# Designing a nanobody against a PIN family toxin

The target is the toxin component, PIN family, of a toxin-antitoxin system from a Chloroflexota bacterium.

Target sequence: MTKFVTAVFDTNILVRLRLAKSKAIRKLWDALLAGEFELITSESILAELDRVLHYPRIFDSNRLSDESVAEFIDTLRRKAVLIEELYEVWRVDEDETDNMFLAAALETYADYLVSEDKHLRAIKYYHGVQIVGLAQFQKEIGL

Starting nanobody, numbered sequentially along the chain: QVQLQESGGGLVQPGGSLRLSCAASGTLFENYAKGWYRQAPGKERELVASILRGDRTRYAESVEGRFTISRDNVKNTLYLQMNSLKPEDTAMYYCRDSASRSWGQGTQVTVSS

Predicted structure:
Amino acid sequence: MTKFVTAVFDTNILVRLRLAKSKAIRKLWDALLAGEFELITSESILAELDRVLHYPRIFDSNRLSDESVAEFIDTLRRKAVLIEELYEVWRVDEDETDNMFLAAALETYADYLVSEDKHLRAIKYYHGVQIVGLAQFQKEIGL
Amino acid sequence: QVQLQESGGGLVQPGGSLRLSCAASGTLFENYAKGWYRQAPGKERELVASILRGDRTRYAESVEGRFTISRDNVKNTLYLQMNSLKPEDTAMYYCRDSASRSWGQGTQVTVSS
């Protein structure tokens, strides 16, 4: 396979990367840091991640700190390709969050949008972007 | 704060070639995605080609094999080489650095029929 894989992760996948509770997720994080695939993200997605990581059920239960959350987000900002959403390009959207991830994927012709969200998964395929779950994505990049 | 100006459009016969240029007035940060878009009258603006960190490229299916996006970091310029042009490539072409939310005026490409 000579083509470099690109993907957008939804907020919940990014939360799982921060929490690193399984070997599979830790391997995915290591693959990102090693540049084995290209993560695509946006400041809007990172802002959503910041907000979600501060929910008490995540923040307190995992003993996160403001500093550790900021450091994780800064790492993603450095390691990922960044885009900003195109408000002028109309998307079929009923959910603002779905538009954020779809916009990032469409702006770069990303190979995948990785999500476990039932709403996004039901789309399956959107203008050349494959919407897949975590297990399928890991298989596609040889993990 | 990057400002982009498109140029190089024109009238060309089917099968011809054009090279579009996109001059940047500021720094093109490598970790922001960059691309060329086009819009025909009455149509949605569509992504034609993108260039990512490390000069990794992606193309719309309708142009793959015919169009090439590139950049020159010394000149601070993005390019779109368009070969084997078809009438359906007729559109206004825009370049974009995704660090910016605004569009330029574009450059018109017309492939005569």

Every structure and binding outcome here comes from computation rather than experiment.

## Variant 1

Problem: The starting nanobody is our baseline. What does R101W do in its CDR3 loop?

Solution: Predicted affinity holds steady. R101 has no lasting contact with the target, and tryptophan only grazes target L86. Binder R96 gains a hydrogen bond to the backbone of target E84, while binder Y37 loses contact with target L86. The baseline stays.

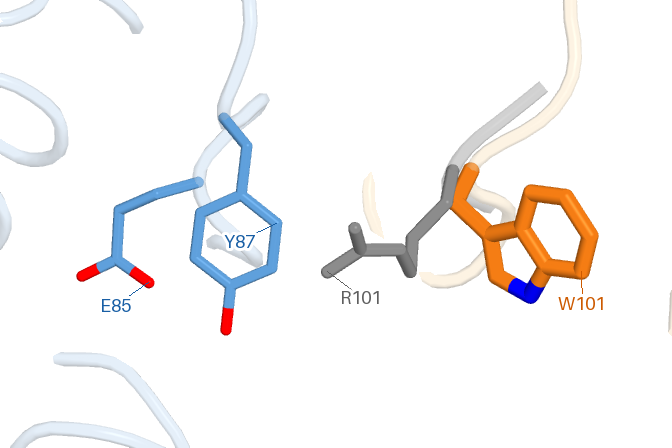
R101W near target E85 and Y87, with the old side chain gray, the new one orange and target residues blue. Each close-up shows one of several predicted models, with close polar atoms joined by dashes; the description keeps to bonds found in a majority of the models.

## Variant 2

Problem: How does the binder fare with R53L in CDR2 and A99L in CDR3 together?

Solution: The pair is expected to hurt, and is dropped. R53 forms a salt bridge with target E38, rests against V81 and hydrogen-bonds to the backbone of R78, K79 and A80. A99 merely brushes target E84. The variant cannot be placed reliably on the target. Leucine's inability to replace arginine's polar bonds is a likely cause, but neither swap is tested alone.

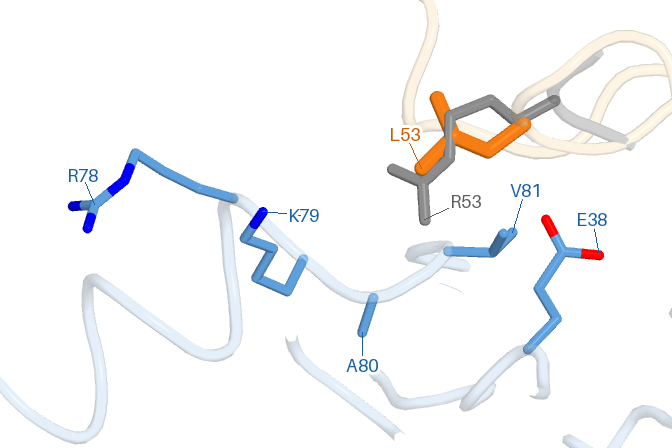
R53L beside target E38, R78, K79, A80 and V81.

## Variant 3

Problem: What happens when Y32M puts a flexible, nonpolar chain in CDR1?

Solution: Predicted affinity falls. Y32 lies against target L82, and with methionine the binding arrangement becomes uncertain. Hydrophobic character alone may be no substitute for a flat, rigid ring. Y32 stays.

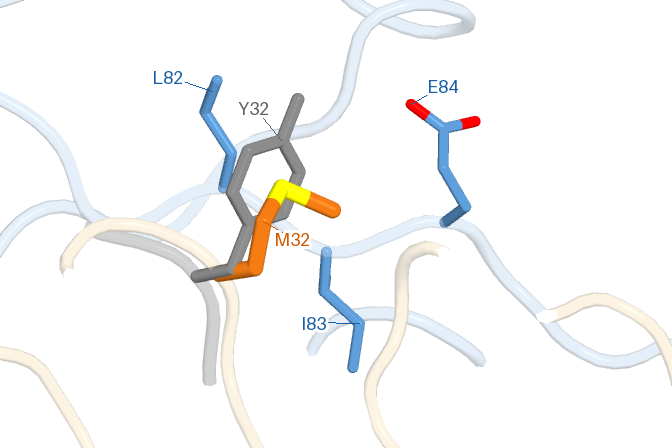
Y32M beside target L82, I83 and E84.

## Variant 4

Problem: And what about a positive charge there, with Y32R?

Solution: This swap is predicted to diminish binding. The tyrosine contact with target L82 is again given up, and no dependable complex emerges despite acidic target residues nearby. Both replacements lack a ring, which suggests that its shape matters. The baseline is unchanged.

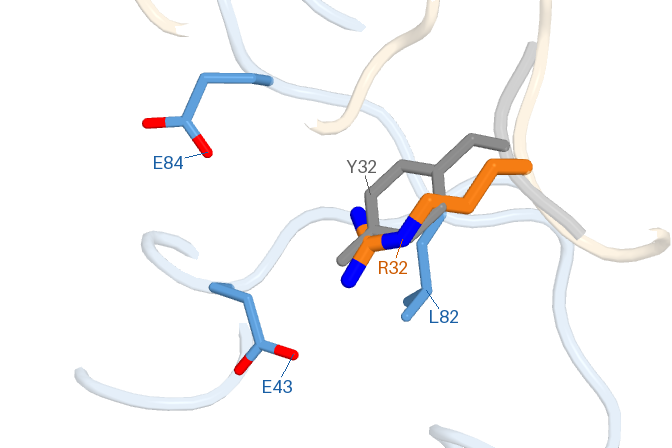
Y32R with target E43, L82 and E84.

## Variant 5

Problem: R58E reverses a charge in CDR2. What follows?

Solution: Predicted affinity falls sharply. R58 makes a salt bridge with target D111, hydrogen-bonds to T6 and the backbone of F4, and leans on Y109. The variant has no trustworthy placement. Glutamate cannot donate those hydrogen bonds and would probably repel target D111, so R58 stays.

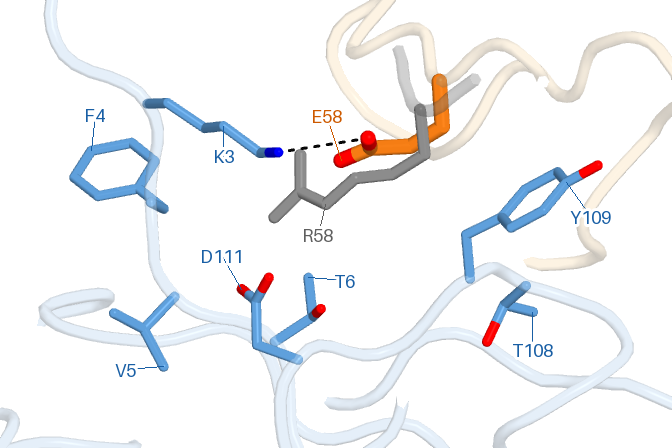
R58E among target residues including F4, T6, Y109 and D111.

## Variant 6

Problem: What is the effect of removing a CDR3 charge with R101Q?

Solution: Binding is predicted to stay about the same. Arginine has no steady partner here, and glutamine only skims target E84, so little seems to be lost or gained. The baseline remains.

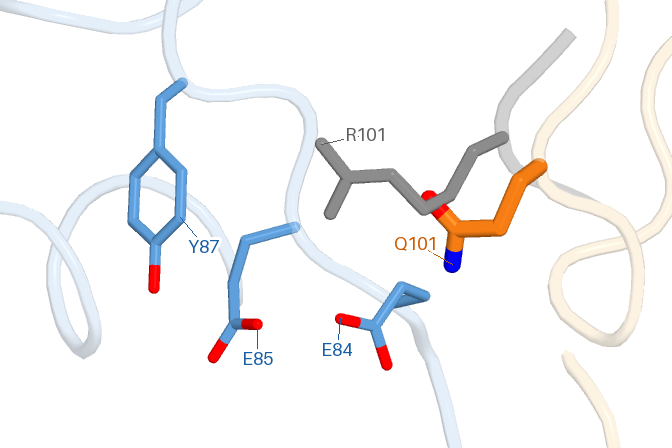
R101Q near target E84, E85 and Y87.

## Variant 7

Problem: A33Y replaces a methyl group in CDR1 with an aromatic side chain. How does the design respond?

Solution: Predicted affinity rises, and this becomes the baseline. A33 offers only a backbone hydrogen bond to target L82. Tyrosine keeps it and also settles against target V81, I83 and T108, probably covering a largely nonpolar patch that alanine cannot reach.

Other contacts shift too. Binder L52 gains contact with target F4 and E38. Binder Y37 leaves target L86 and moves its hydrogen bond from the side chain of target E107 to its backbone, while binder L47 loses touch with that glutamate.

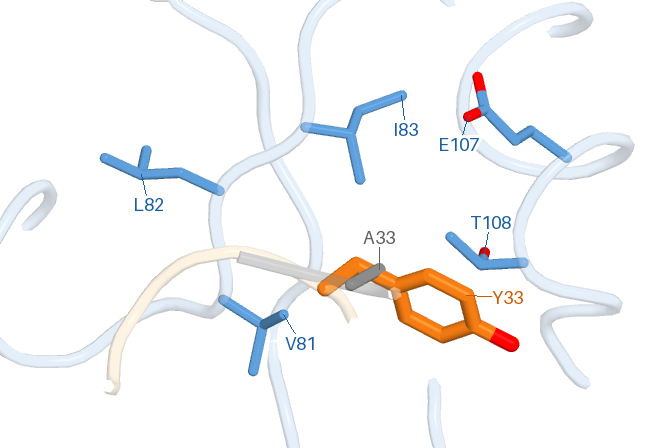
A33Y with target V81, L82, I83, E107 and T108.

## Variant 8

Problem: What does a small, neutral side chain do in CDR2, with R58S?

Solution: It is expected to hurt badly. In this baseline R58 rests on target F4, hydrogen-bonds to T6 and pairs with D111. With serine, no convincing complex is predicted. Since serine brings no repulsion, the results at this position suggest that arginine's reach and positive charge are themselves valuable. R58 is kept.

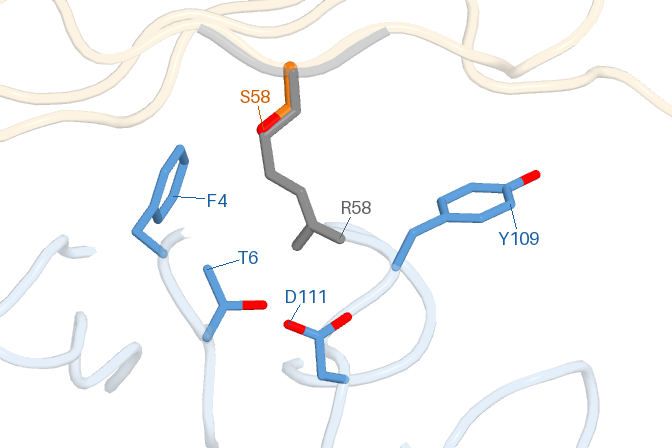
R58S, laid onto the earlier design's pose, with target F4, T6, Y109 and D111.

## Variant 9

Problem: How does Y33N, a smaller polar residue in CDR1, compare with the baseline?

Solution: Predicted affinity falls steeply, and the binder's position becomes uncertain. Y33 covers target V81, I83 and T108 while its backbone bonds to L82. A short, polar amide is probably a poor match for that surface. Y33 stays.

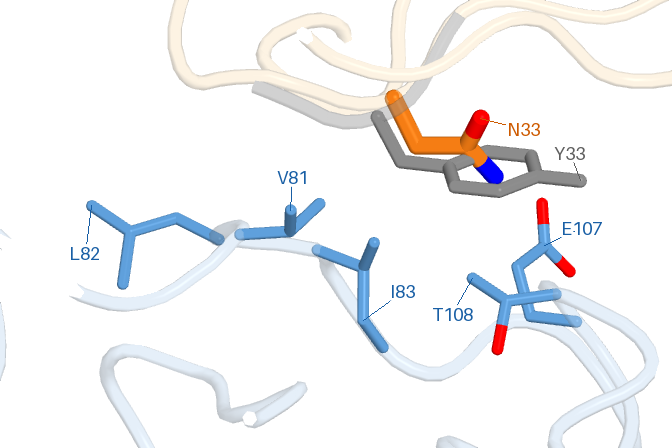
Y33N beside target V81, L82, I83, E107 and T108.

## Variant 10

Problem: Y33W puts a larger ring system at the same position. What is the result?

Solution: The swap is predicted to boost binding greatly, making it the new baseline. Tryptophan meets the same target residues, V81, I83 and T108, and keeps the backbone bond to L82. The partners alone therefore do not explain the gain, though the broader indole may cover them more fully.

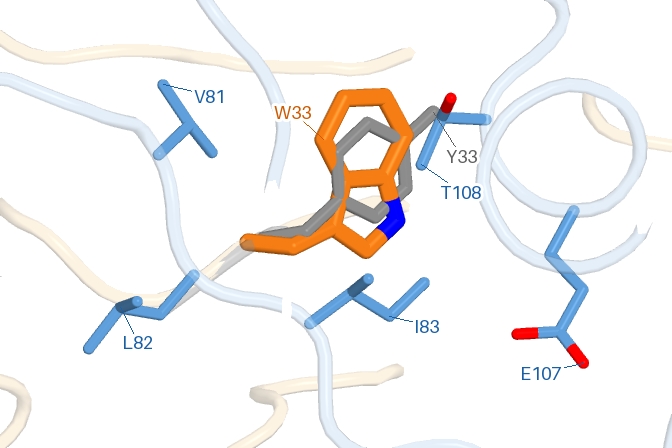
Y33W beside target V81, L82, I83, E107 and T108.

## Variant 11

Problem: What comes of combining T57N in CDR2 with R101A in CDR3?

Solution: Predicted affinity hardly moves. Threonine and asparagine both just brush target F4. R101 now grazes target L86, and alanine sits lightly against L86 and E84. Both positions appear peripheral, and neither swap is kept.

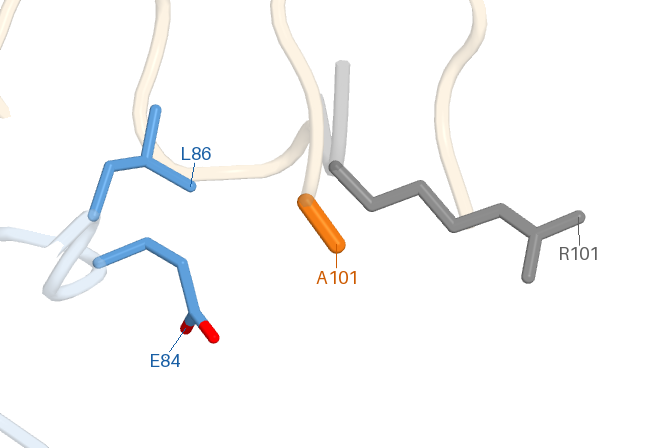
R101A near target E84 and L86.

## Variant 12

Problem: Does a branched, hydrophobic residue in CDR3, R101I, change anything?

Solution: It is expected neither to help nor to hurt. Isoleucine makes only glancing contact with target E84 and L86, where arginine grazes L86. It apparently buries too little surface to matter, and the baseline stands.

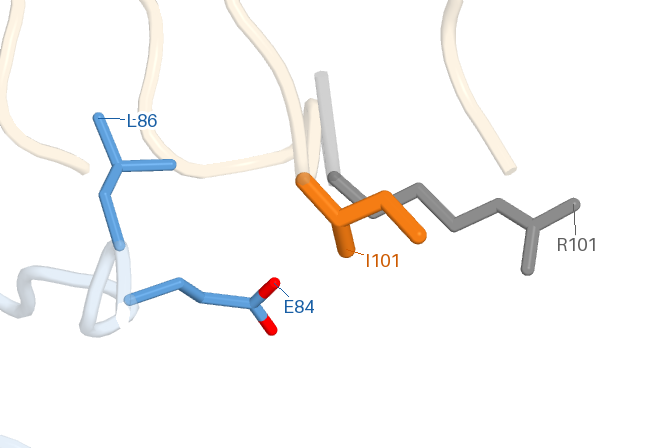
R101I near target E84 and L86.

## Variant 13

Problem: How does R56E, a charge reversal in CDR2, turn out?

Solution: It is predicted to diminish binding severely. R56 lies against target F4 and E38, forming a salt bridge with the latter. Glutamate keeps the F4 contact but brings its negative charge close to target E38. Trading attraction for repulsion probably explains the loss, and R56 stays.

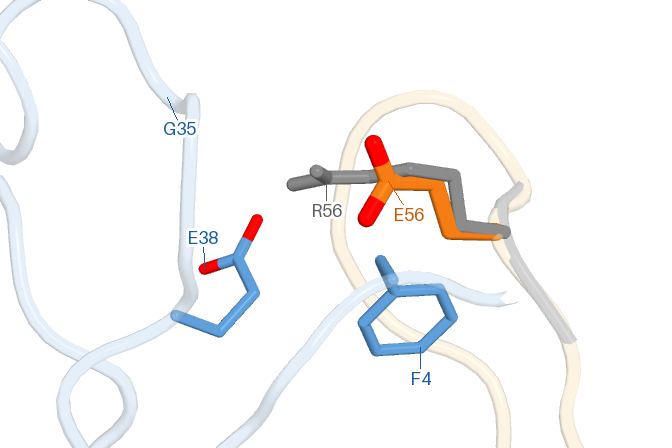
R56E with target F4, G35 and E38.

## Variant 14

Problem: What happens with L52I in CDR2 and S98G in CDR3 together?

Solution: Predicted affinity rises, and both swaps enter the baseline. Isoleucine keeps leucine's contacts with target E38 and V81 but lets go of F4. Glycine gives up serine's contact with target I83 and restores a backbone hydrogen bond to E84 seen in the starting design. Binder R96 now rests on target I83. Glycine may let the loop settle more comfortably, but neither swap can be credited alone.

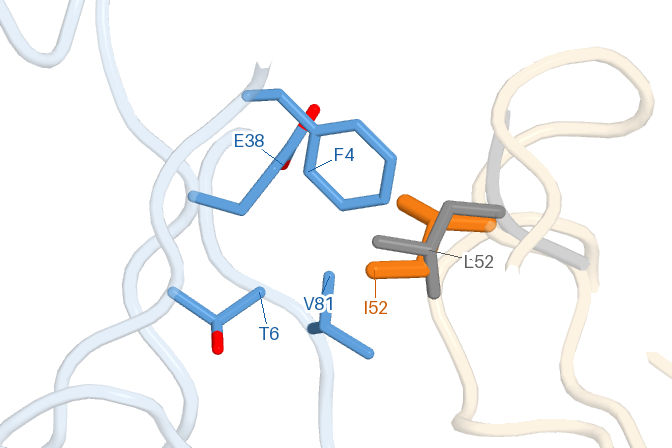
L52I among target F4, T6, E38 and V81.

## Variant 15

Problem: R96Y exchanges a charge for a ring in CDR3. What does that do?

Solution: Predicted affinity falls a long way. Like arginine, tyrosine touches target I83 and L86 and hydrogen-bonds to the backbone of E84. However, the salt bridge to target E107 disappears, as does binder Y37's close contact with that residue. The charge pair therefore seems important, and R96 is retained.

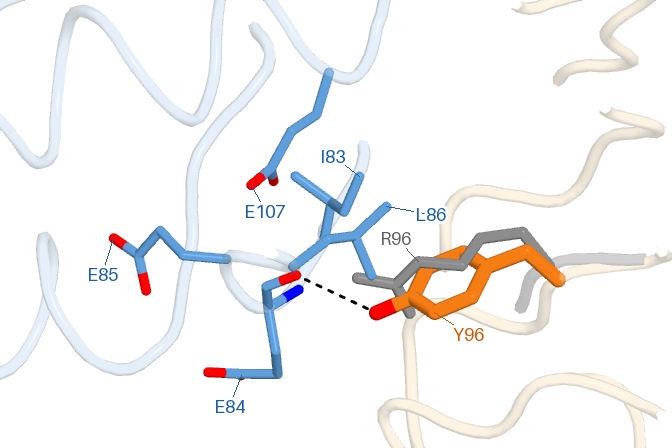
R96Y with target I83, E84, E85, L86 and E107.

## Variant 16

Problem: How does lysine compare with arginine in CDR2, with R56K?

Solution: Predicted affinity is essentially level. Lysine keeps the contacts with target F4 and E38, including the salt bridge, and loses only a hydrogen bond to the backbone of G35. Alongside R56E, this suggests that positive charge matters more than which residue supplies it. The baseline keeps R56.

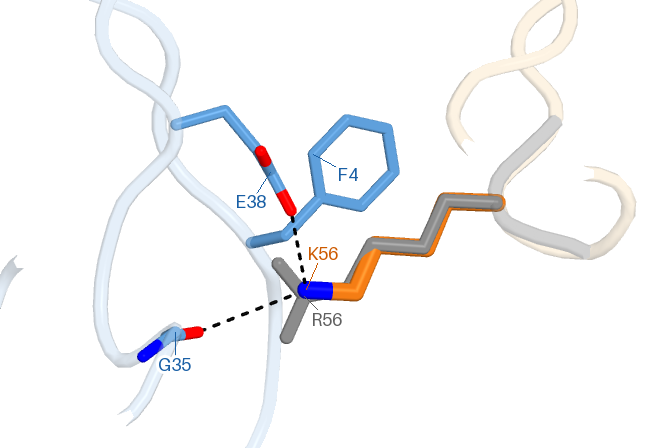
R56K with target F4, G35 and E38.

## Variant 17

Problem: What is the combined effect of N31H in CDR1 and I52Y in CDR2?

Solution: Little change in binding is predicted. Histidine keeps the backbone bond to target L82 but loses asparagine's hydrogen bond to the backbone of R77. Tyrosine adds target F4 and T6 to isoleucine's partners, E38 and V81. Binder L47 gains contact with target T108, and binder R101 forms a backbone bond with target Y87. Gains and losses may cancel, and neither swap is kept.

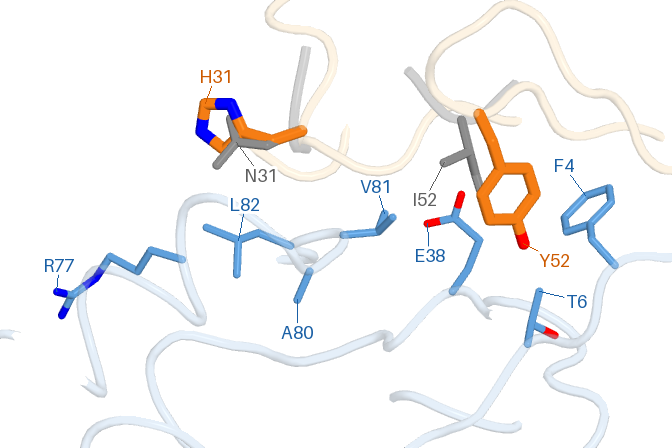
I52Y and N31H with target F4, T6, E38, R77, A80, V81 and L82.

## The resulting design

The best design is variant 14, which carries A33W, L52I and S98G relative to the start. It is predicted to bind far better, with a confidently modelled interface.

Final sequence: QVQLQESGGGLVQPGGSLRLSCAASGTLFENYWKGWYRQAPGKERELVASIIRGDRTRYAESVEGRFTISRDNVKNTLYLQMNSLKPEDTAMYYCRDGASRSWGQGTQVTVSS

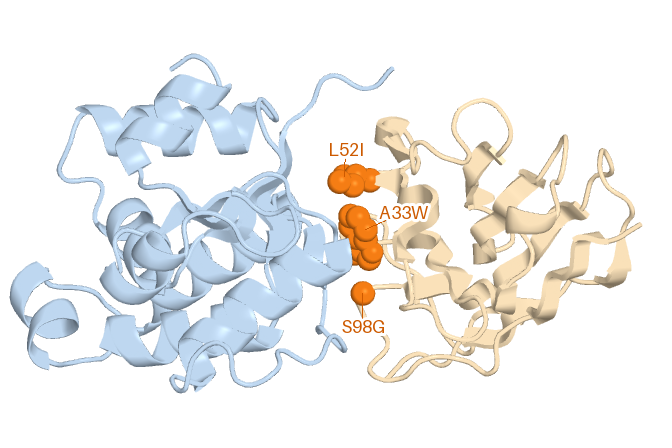
The final complex, with the target pale blue, the binder pale orange and the side chains that differ from the start shown as orange spheres.

## What this target wants

The predictions favor a large aromatic residue at binder position 33, best of all tryptophan, over target V81, I83 and T108. Next to it, they favor keeping Y32 against target L82, where backbone bonds from binder positions 31 and 33 also land.

They also favor positive charges facing the target's acidic residues: binder R58 at target D111, binder R96 at target E107, and arginine or lysine at binder position 56 by target E38. Binder R53 pairs with target E38 too and looks worth keeping, although it is only changed alongside another swap.

Binder I52 and G98 are favored as a pair. Framework residues Y37, L47 and W103, never varied, meet target E107, Y109 and L86 respectively. Binder position 101 tolerates every swap tried, even though its arginine pairs with target E84 in the final model.

The predictions argue against acidic residues at binder positions 56 and 58, losing the charge at 58 or 96, flexible chains in place of the ring at 32, and a small polar residue at 33.